Tuning a minibinder against a PadR family regulator

The target is a PadR family transcriptional regulator from Actinomycetes, or possibly one domain of it: MSDSTTDWPLPWVRAAMGTAVLACLETADLHGYAIAERLGERGFGRPKGGSLYPLLGALEAGGAIEASWVPGERGPGRRTYALTVTGRSQLAAEREGWARLVAALSPQPSREGVVAG

The starting design is a minibinder of 72 residues: SRLERALDRAGERILALLRRGRWAEAHRVFQAFLRTYPAQRPTLEIYVQDDYADLMPDGDPAALEVVFADDD

Predicted starting complex, target first:
């Protein structure tokens, strides 16, 4: 978490990083270095390997992502990650949860005329 | 966390040594990390493997065999 370029407070970045990783993998299979680049492009800052790779390991252990070996064109191959069926479901649920969190922080127009018990 | 900082230091040092062709020294850094964090071997291997492939795309894959060798 030492990237100097983020659009958000660091506690928010830390809370959302798992969802952000899944979002990066939604449209492409990526190796870890590319995931870090995509996170930076999304405004989350570029995580260092010491925070990224334990997170990838946890997502893999939980079944949300899976790894495969992809041969290099002229040099070493790399471990590439893809969303699983479980991972796509998790991403959808987390996006809905984040949207609900935003709604909970917003003005509550339907509650303005109702006495809460 | 302490682990995340240790991973950063070990990974960055190993990759810097690999860039300079200093494979045996990179191996020693890898082994030193494992003395404190033996359960984190796969994490550090994946970190170094992935970053080596991207940062040094013409790099010799044999370097990783040397770095990750067991000390048995």
């Amino acid at each position: 978490m030492s990237d100097s370029t983020t659009d958000w407070p660091l506690p928010w970045v830390r809370a959302a990083m798992g969802t952000a990783v899944l979002a990066c993998l939604e449209t492409a299979d990526l190796h870890g270095y590319a995931i870090a680049e995509r996170l930076g492009e999304r405004g989350f800052g570029r995580p260092k390997g010491g925070s990224l790779y334990p997170l990838l390991g946890a997502l893999e252990a939980g079944g949300a992502i899976e790894a495969s070996w992809v041969p290099g064109e002229r040099g070493p191959g790399r471990r590439t990650y893809a969303l699983t069926v479980t991972g796509r479901s998790q991403l959808a649920a987390e996006r809905e949860g984040w949207a609900r969190l935003v709604a909970a922080l917003s003005p509550q127009p339907s509650r303005e005329g109702v006495v809460a018990g | 966390s302490r682990l995340e900082r240790a991973l950063d230091r070990a990974g960055e040092r190993i990759l810097a040594l690999l860039r300079r062709g200093r494979w045996a020294e990179a191996h020693r850094v890898f082994q030193a990390f494992l003395r404190t964090y033996p359960a984190q071997r796969p994490t550090l291997e994946i970190y170094v493997q992935d970053d080596y492939a991207d940062l040094m795309p013409d790099g010799d894959p044999a370097a990783l065999e040397v770095v990750f060798a067991d000390d048995d």

All the structures and binding effects described here are computed predictions, and none has been measured.

The binder meets the site mainly through two helices. From helix 1, Glu4, Leu7, Asp8 and Glu12 face the target stretch between Lys48 and Pro54. Helix 3 runs past the target's Tyr53, over Gly32 and Tyr33, and alongside the strand residues Trp69, Arg78 and Arg79. Its far end, together with the binder's Asp58 and Pro61, reaches a target loop spanning Arg74 to Gly77.

The first trial changes the binder's Asp50 to Lys. The aspartate hydrogen bonds to the target's Tyr53 and to the backbone of Gly32 and Tyr33. According to the structural model, the mutation sharply decreases binding, so the starting design remains the running best. The variant cannot be placed reliably on the target. A long, positive side chain probably cannot stand in for a short one that accepts hydrogen bonds.

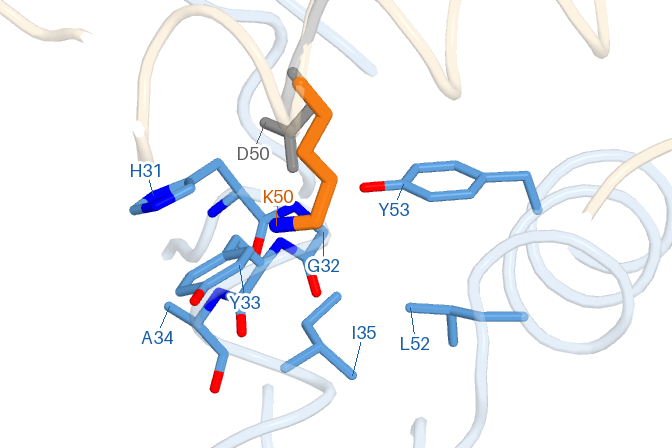
Asp50 to Lys, laid onto the earlier design's pose, with the old side chain gray, the new one orange and target residues including Gly32, Tyr33 and Tyr53 blue. Each close-up shows one of several predicted models, with close polar atoms joined by dashes; the text follows the consensus of the predictions, so the two can differ.

Next comes Leu55 to Phe, at a helix 3 position that rests against the target's Tyr33. The computed call is better, and Phe55 joins the running best. The new ring makes no lasting contact with the target, but the binder's Asp54 gains a hydrogen bond to Tyr33, so the benefit may be indirect.

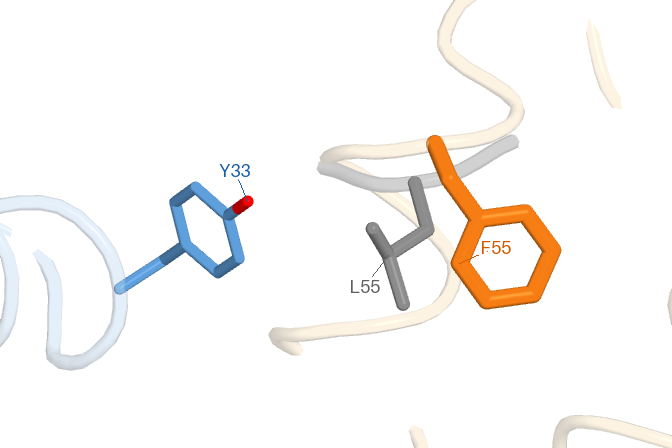
Leu55 to Phe, beside the target's Tyr33.

In helix 1, Asp8 to Ile replaces a residue that lies against the target's Lys48 and hydrogen bonds to the Gly50 backbone. Against the running best, predicted binding is far worse, and Asp8 stays. No trustworthy bound arrangement emerges. Isoleucine's side chain has neither charge nor hydrogen bonding ability, which likely leaves this polar spot without a partner.

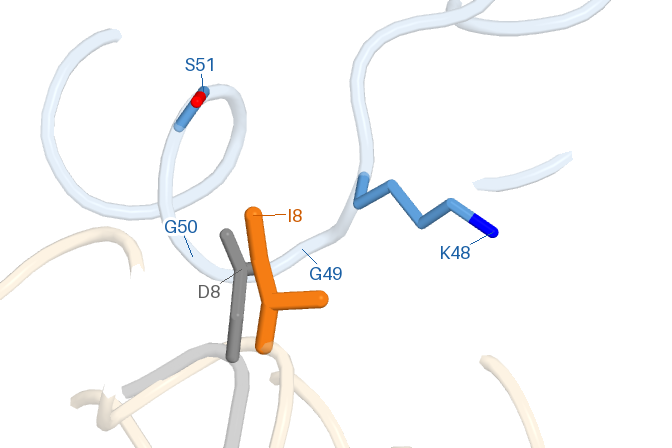
Asp8 to Ile, with target residues Lys48 through Ser51.

Asp54 to Ala trims a binder side chain that touches and hydrogen bonds to the target's Tyr33 and forms a salt bridge with Arg78. The predicted verdict is an improved binder, and Ala54 is carried forward. Alanine still touches Tyr33, and the binder's Glu12 regains a salt bridge to the target's Lys48. Perhaps the aspartate's bonds do not repay the cost of shedding its water, and alanine also suits a helix better.

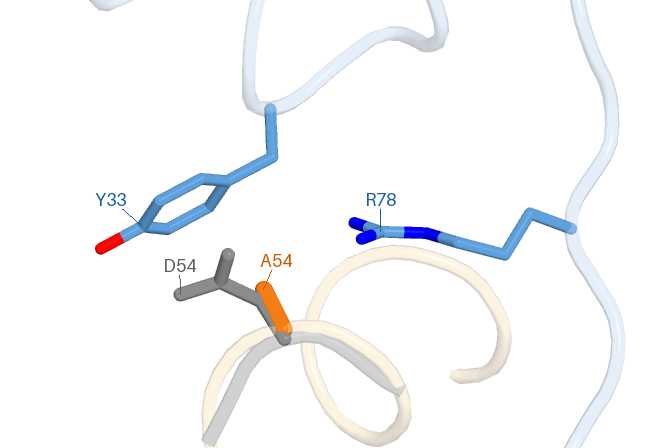
Asp54 to Ala, with the target's Tyr33 and Arg78.

Phe55 to Trp enlarges a binder ring that, in the running best, now leans on the target's Tyr33. The model finds binding essentially unaffected, so Phe55 stays. Tryptophan has no consistent contact with the target, suggesting that its extra surface goes unused.

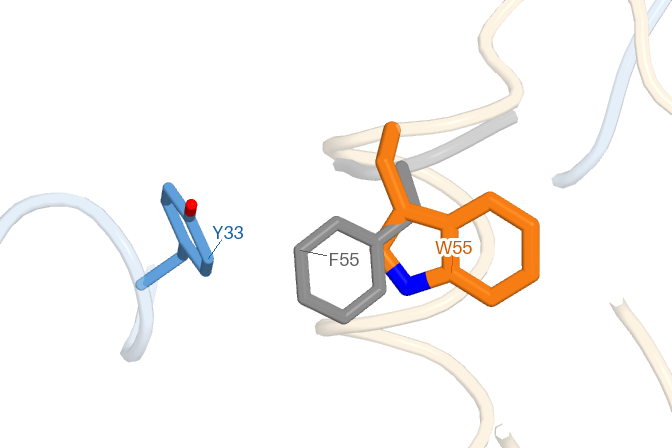
Phe55 to Trp, near the target's Tyr33.

The following trial is Ala53 to Gln, where the binder's methyl group sits against the target's Pro76 and Arg78. The prediction comes out worse, and Ala53 is kept. Glutamine touches Arg78 and hydrogen bonds to the Gly77 backbone, but leaves Pro76, while the binder's Tyr52, Phe55 and Pro61 also lose contacts. The longer side chain may push the target loop away.

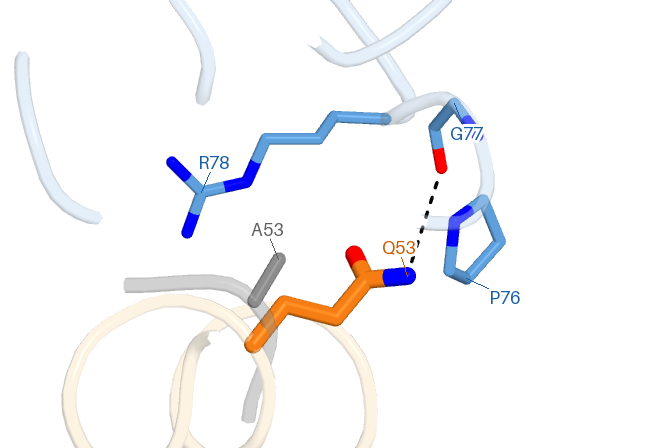
Ala53 to Gln, with the target's Pro76, Gly77 and Arg78.

Ala54 to Leu adds bulk where the binder touches the target's Tyr33. Compared with the running best, modelled binding is far worse, and the mutation is dropped. Leucine reaches both Tyr33 and Arg78, but the binder's Gln49 loses its hydrogen bond to the target's Gly77, and its Asp50 and Glu12 lose contacts too. Fitting leucine here may shift helix 3.

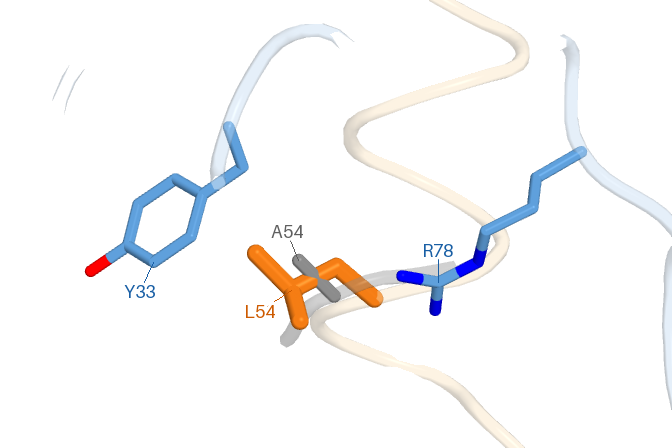
Ala54 to Leu, with the target's Tyr33 and Arg78.

Tyr47 to Trp swaps the binder ring that lies against the target's Gly49 and Tyr53. The computed verdict is an equivalent binder, so Tyr47 remains. Tryptophan keeps the same partners, with a mix of gains and losses elsewhere. Either aromatic ring seems able to cover this patch.

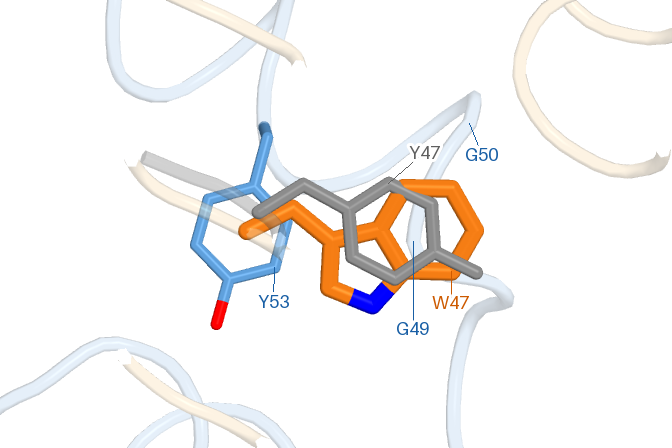
Tyr47 to Trp, with the target's Gly49, Gly50 and Tyr53.

Asp8 to His changes the binder residue that meets the target's Lys48 and bonds to the Gly50 backbone. In the structural model, binding drops steeply, and Asp8 is retained. Histidine still touches Lys48, but the backbone hydrogen bond is gone, as is the Glu12 salt bridge. Being polar is apparently not enough here.

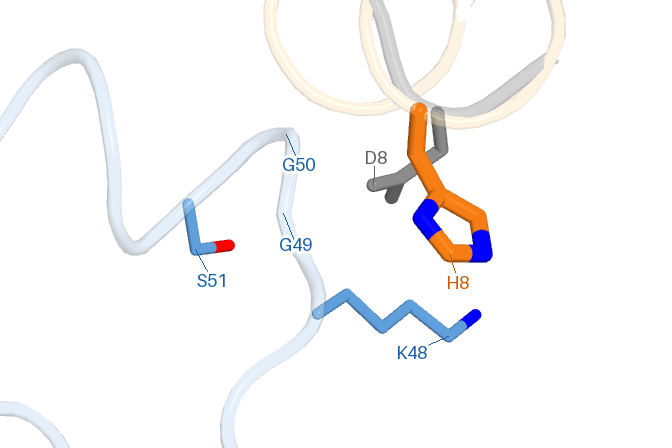
Asp8 to His, with target residues Lys48 through Ser51.

In helix 3, Ile46 to Thr alters a residue nestled against the target's Tyr53 and Arg79. The predicted call is no real difference, and Ile46 stays. Threonine holds the same partners, while the binder's Asp50 recovers a hydrogen bond to the target's Gly32 and Glu12 loses its salt bridge. Both side chains branch close to the backbone, which may be the feature this spot uses.

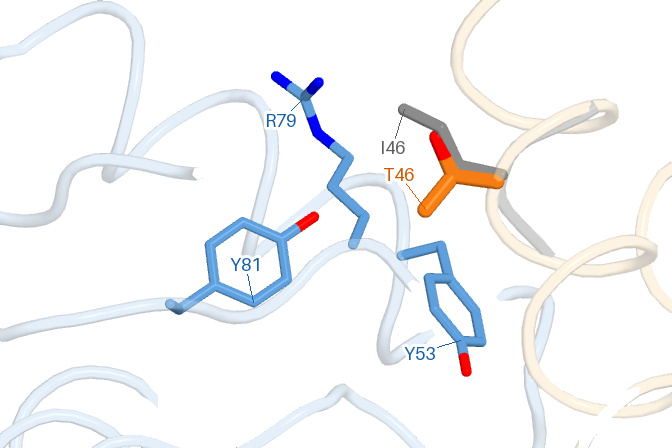
Ile46 to Thr, with the target's Tyr53, Arg79 and Tyr81.

Asp8 to Tyr puts a large ring in place of the binder carboxylate beside the target's Lys48 and Gly50. Set against the running best, it is predicted to bind far worse and is discarded. Tyrosine touches Lys48 without bonding to Gly50, and the Glu12 salt bridge disappears. Taken with isoleucine and histidine, this points to a need for aspartate's short reach, negative charge or backbone bond.

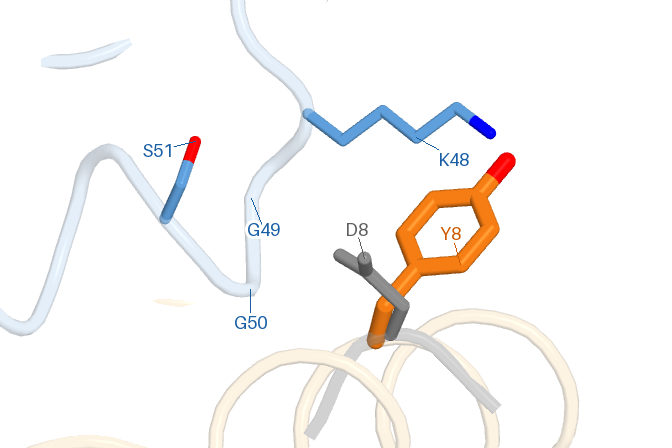
Asp8 to Tyr, with target residues Lys48 through Ser51.

Tyr47 to Arg brings a positive charge to the binder position covering the target's Gly49 and Tyr53. The model's verdict is a badly impaired binder, so Tyr47 stays. Arginine touches the same residues and the binder's Asp51 gains a hydrogen bond to the target's Tyr33, but Glu12, Gln49 and Asp50 of the binder lose contacts. Since tryptophan is tolerated, the patch probably prefers a broad neutral ring to a flexible charged chain.

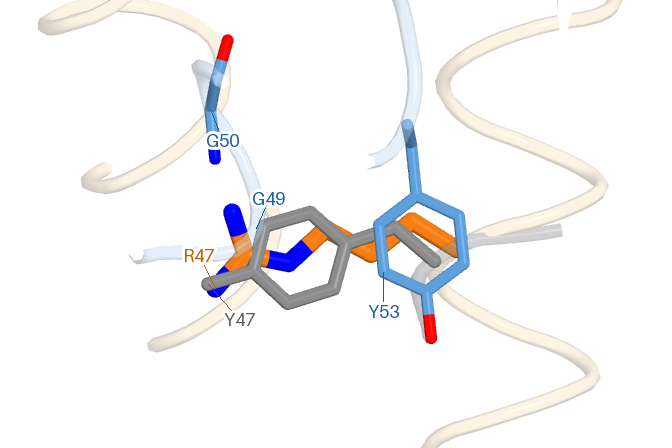
Tyr47 to Arg, with the target's Gly49, Gly50 and Tyr53.

Ala54 to Met lengthens the binder side chain resting on the target's Tyr33. According to the model, binding is about unchanged, and Ala54 remains. Methionine reaches Tyr33 and Arg78, as leucine does, and the binder's Asp50 again slips off the target's Gly32, but Gln49 keeps its hydrogen bond. Shape may matter more than size, with unbranched methionine bending where leucine cannot.

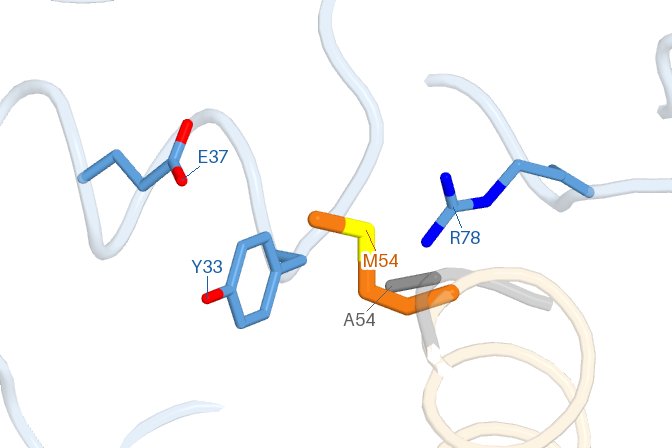
Ala54 to Met, with the target's Tyr33, Glu37 and Arg78.

Asp51 to Gln replaces a binder residue that hydrogen bonds to the target's Tyr53. The computed call is better, and Gln51 enters the running best. Glutamine keeps that bond and also lies against Tyr53, while the binder's Asp50 recovers its bond to the target's Gly32 backbone. The added packing, or the removal of a like charge beside Asp50, plausibly outweighs the contacts that the binder's Glu12 and Phe55 lose.

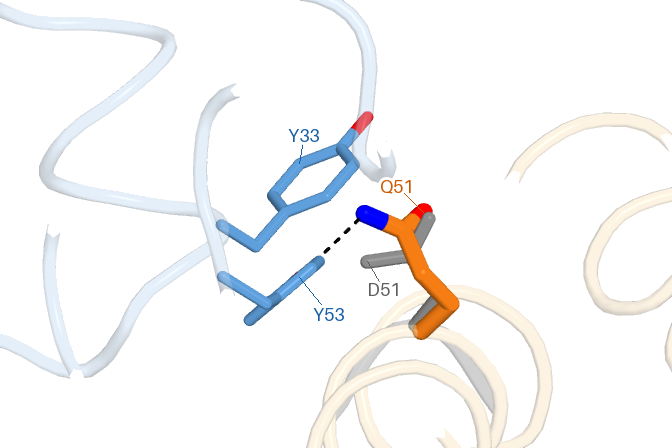
Asp51 to Gln, with the target's Tyr33 and Tyr53.

In a binder loop, Gly59 to Tyr adds a side chain to a residue that only grazes the target's Arg74, Gly75 and Pro76. Relative to the running best, predicted binding is equivalent, and Gly59 is kept. Tyrosine settles on Pro76, but the binder's Tyr52 and Pro61 come off that target loop, which looks like an even trade.

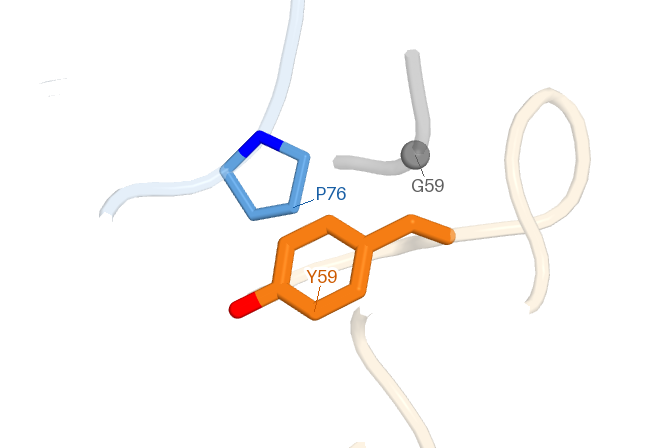
Gly59 to Tyr, beside the target's Pro76.

Asp50 to Tyr replaces the binder residue that hydrogen bonds to the target's Gly32, Tyr33 and Tyr53 and now also forms a salt bridge with Arg78. The predicted verdict is a severely impaired binder, and Asp50 stays. As with lysine, the model finds no dependable way to seat the variant, probably because neither replacement reproduces the compact carboxylate's bonds.

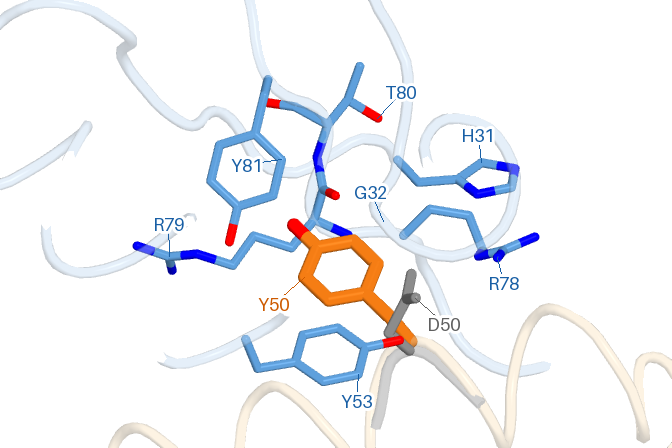
Asp50 to Tyr, laid onto the earlier design's pose, with target residues including Gly32, Tyr53 and Arg78.

The best design overall carries Leu55 to Phe, Asp54 to Ala and Asp51 to Gln: SRLERALDRAGERILALLRRGRWAEAHRVFQAFLRTYPAQRPTLEIYVQDQYAAFMPDGDPAALEVVFADDD

It is predicted to bind far better than the starting design, and its interface is modelled with confidence.

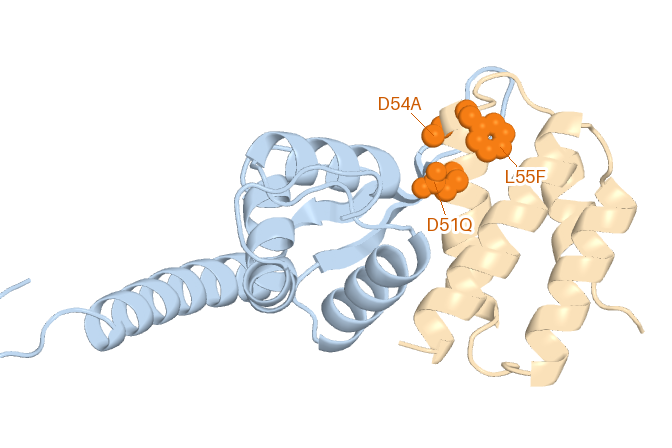
The final complex, with the target pale blue, the binder pale orange and the side chains that differ from the start as orange spheres.

For this target, the predictions favor a binder anchored by short acidic side chains that bond to the target's backbone. Asp50 does this at the target's Gly32 and Tyr33 while also engaging Tyr53 and Arg78, and Asp8 does it at Gly49 and Gly50, next to Lys48. Every replacement tried at either anchor is predicted to be very costly. Other charged contacts look dispensable, since the best design lacks the original salt bridges from the binder's Glu12, Asp54 and Asp58.

Around the target's Tyr53, the predictions favor an aromatic ring at binder position 47, isoleucine or threonine at 46, and glutamine over aspartate at 51. Near the target's Tyr33, Pro76 and Arg78, they favor alanine at binder positions 53 and 54, with methionine tolerated at 54. Phenylalanine or tryptophan suits position 55, although direct contact does not explain why. The changes to avoid are losing either anchoring aspartate, arginine at 47, glutamine at 53 and leucine at 54.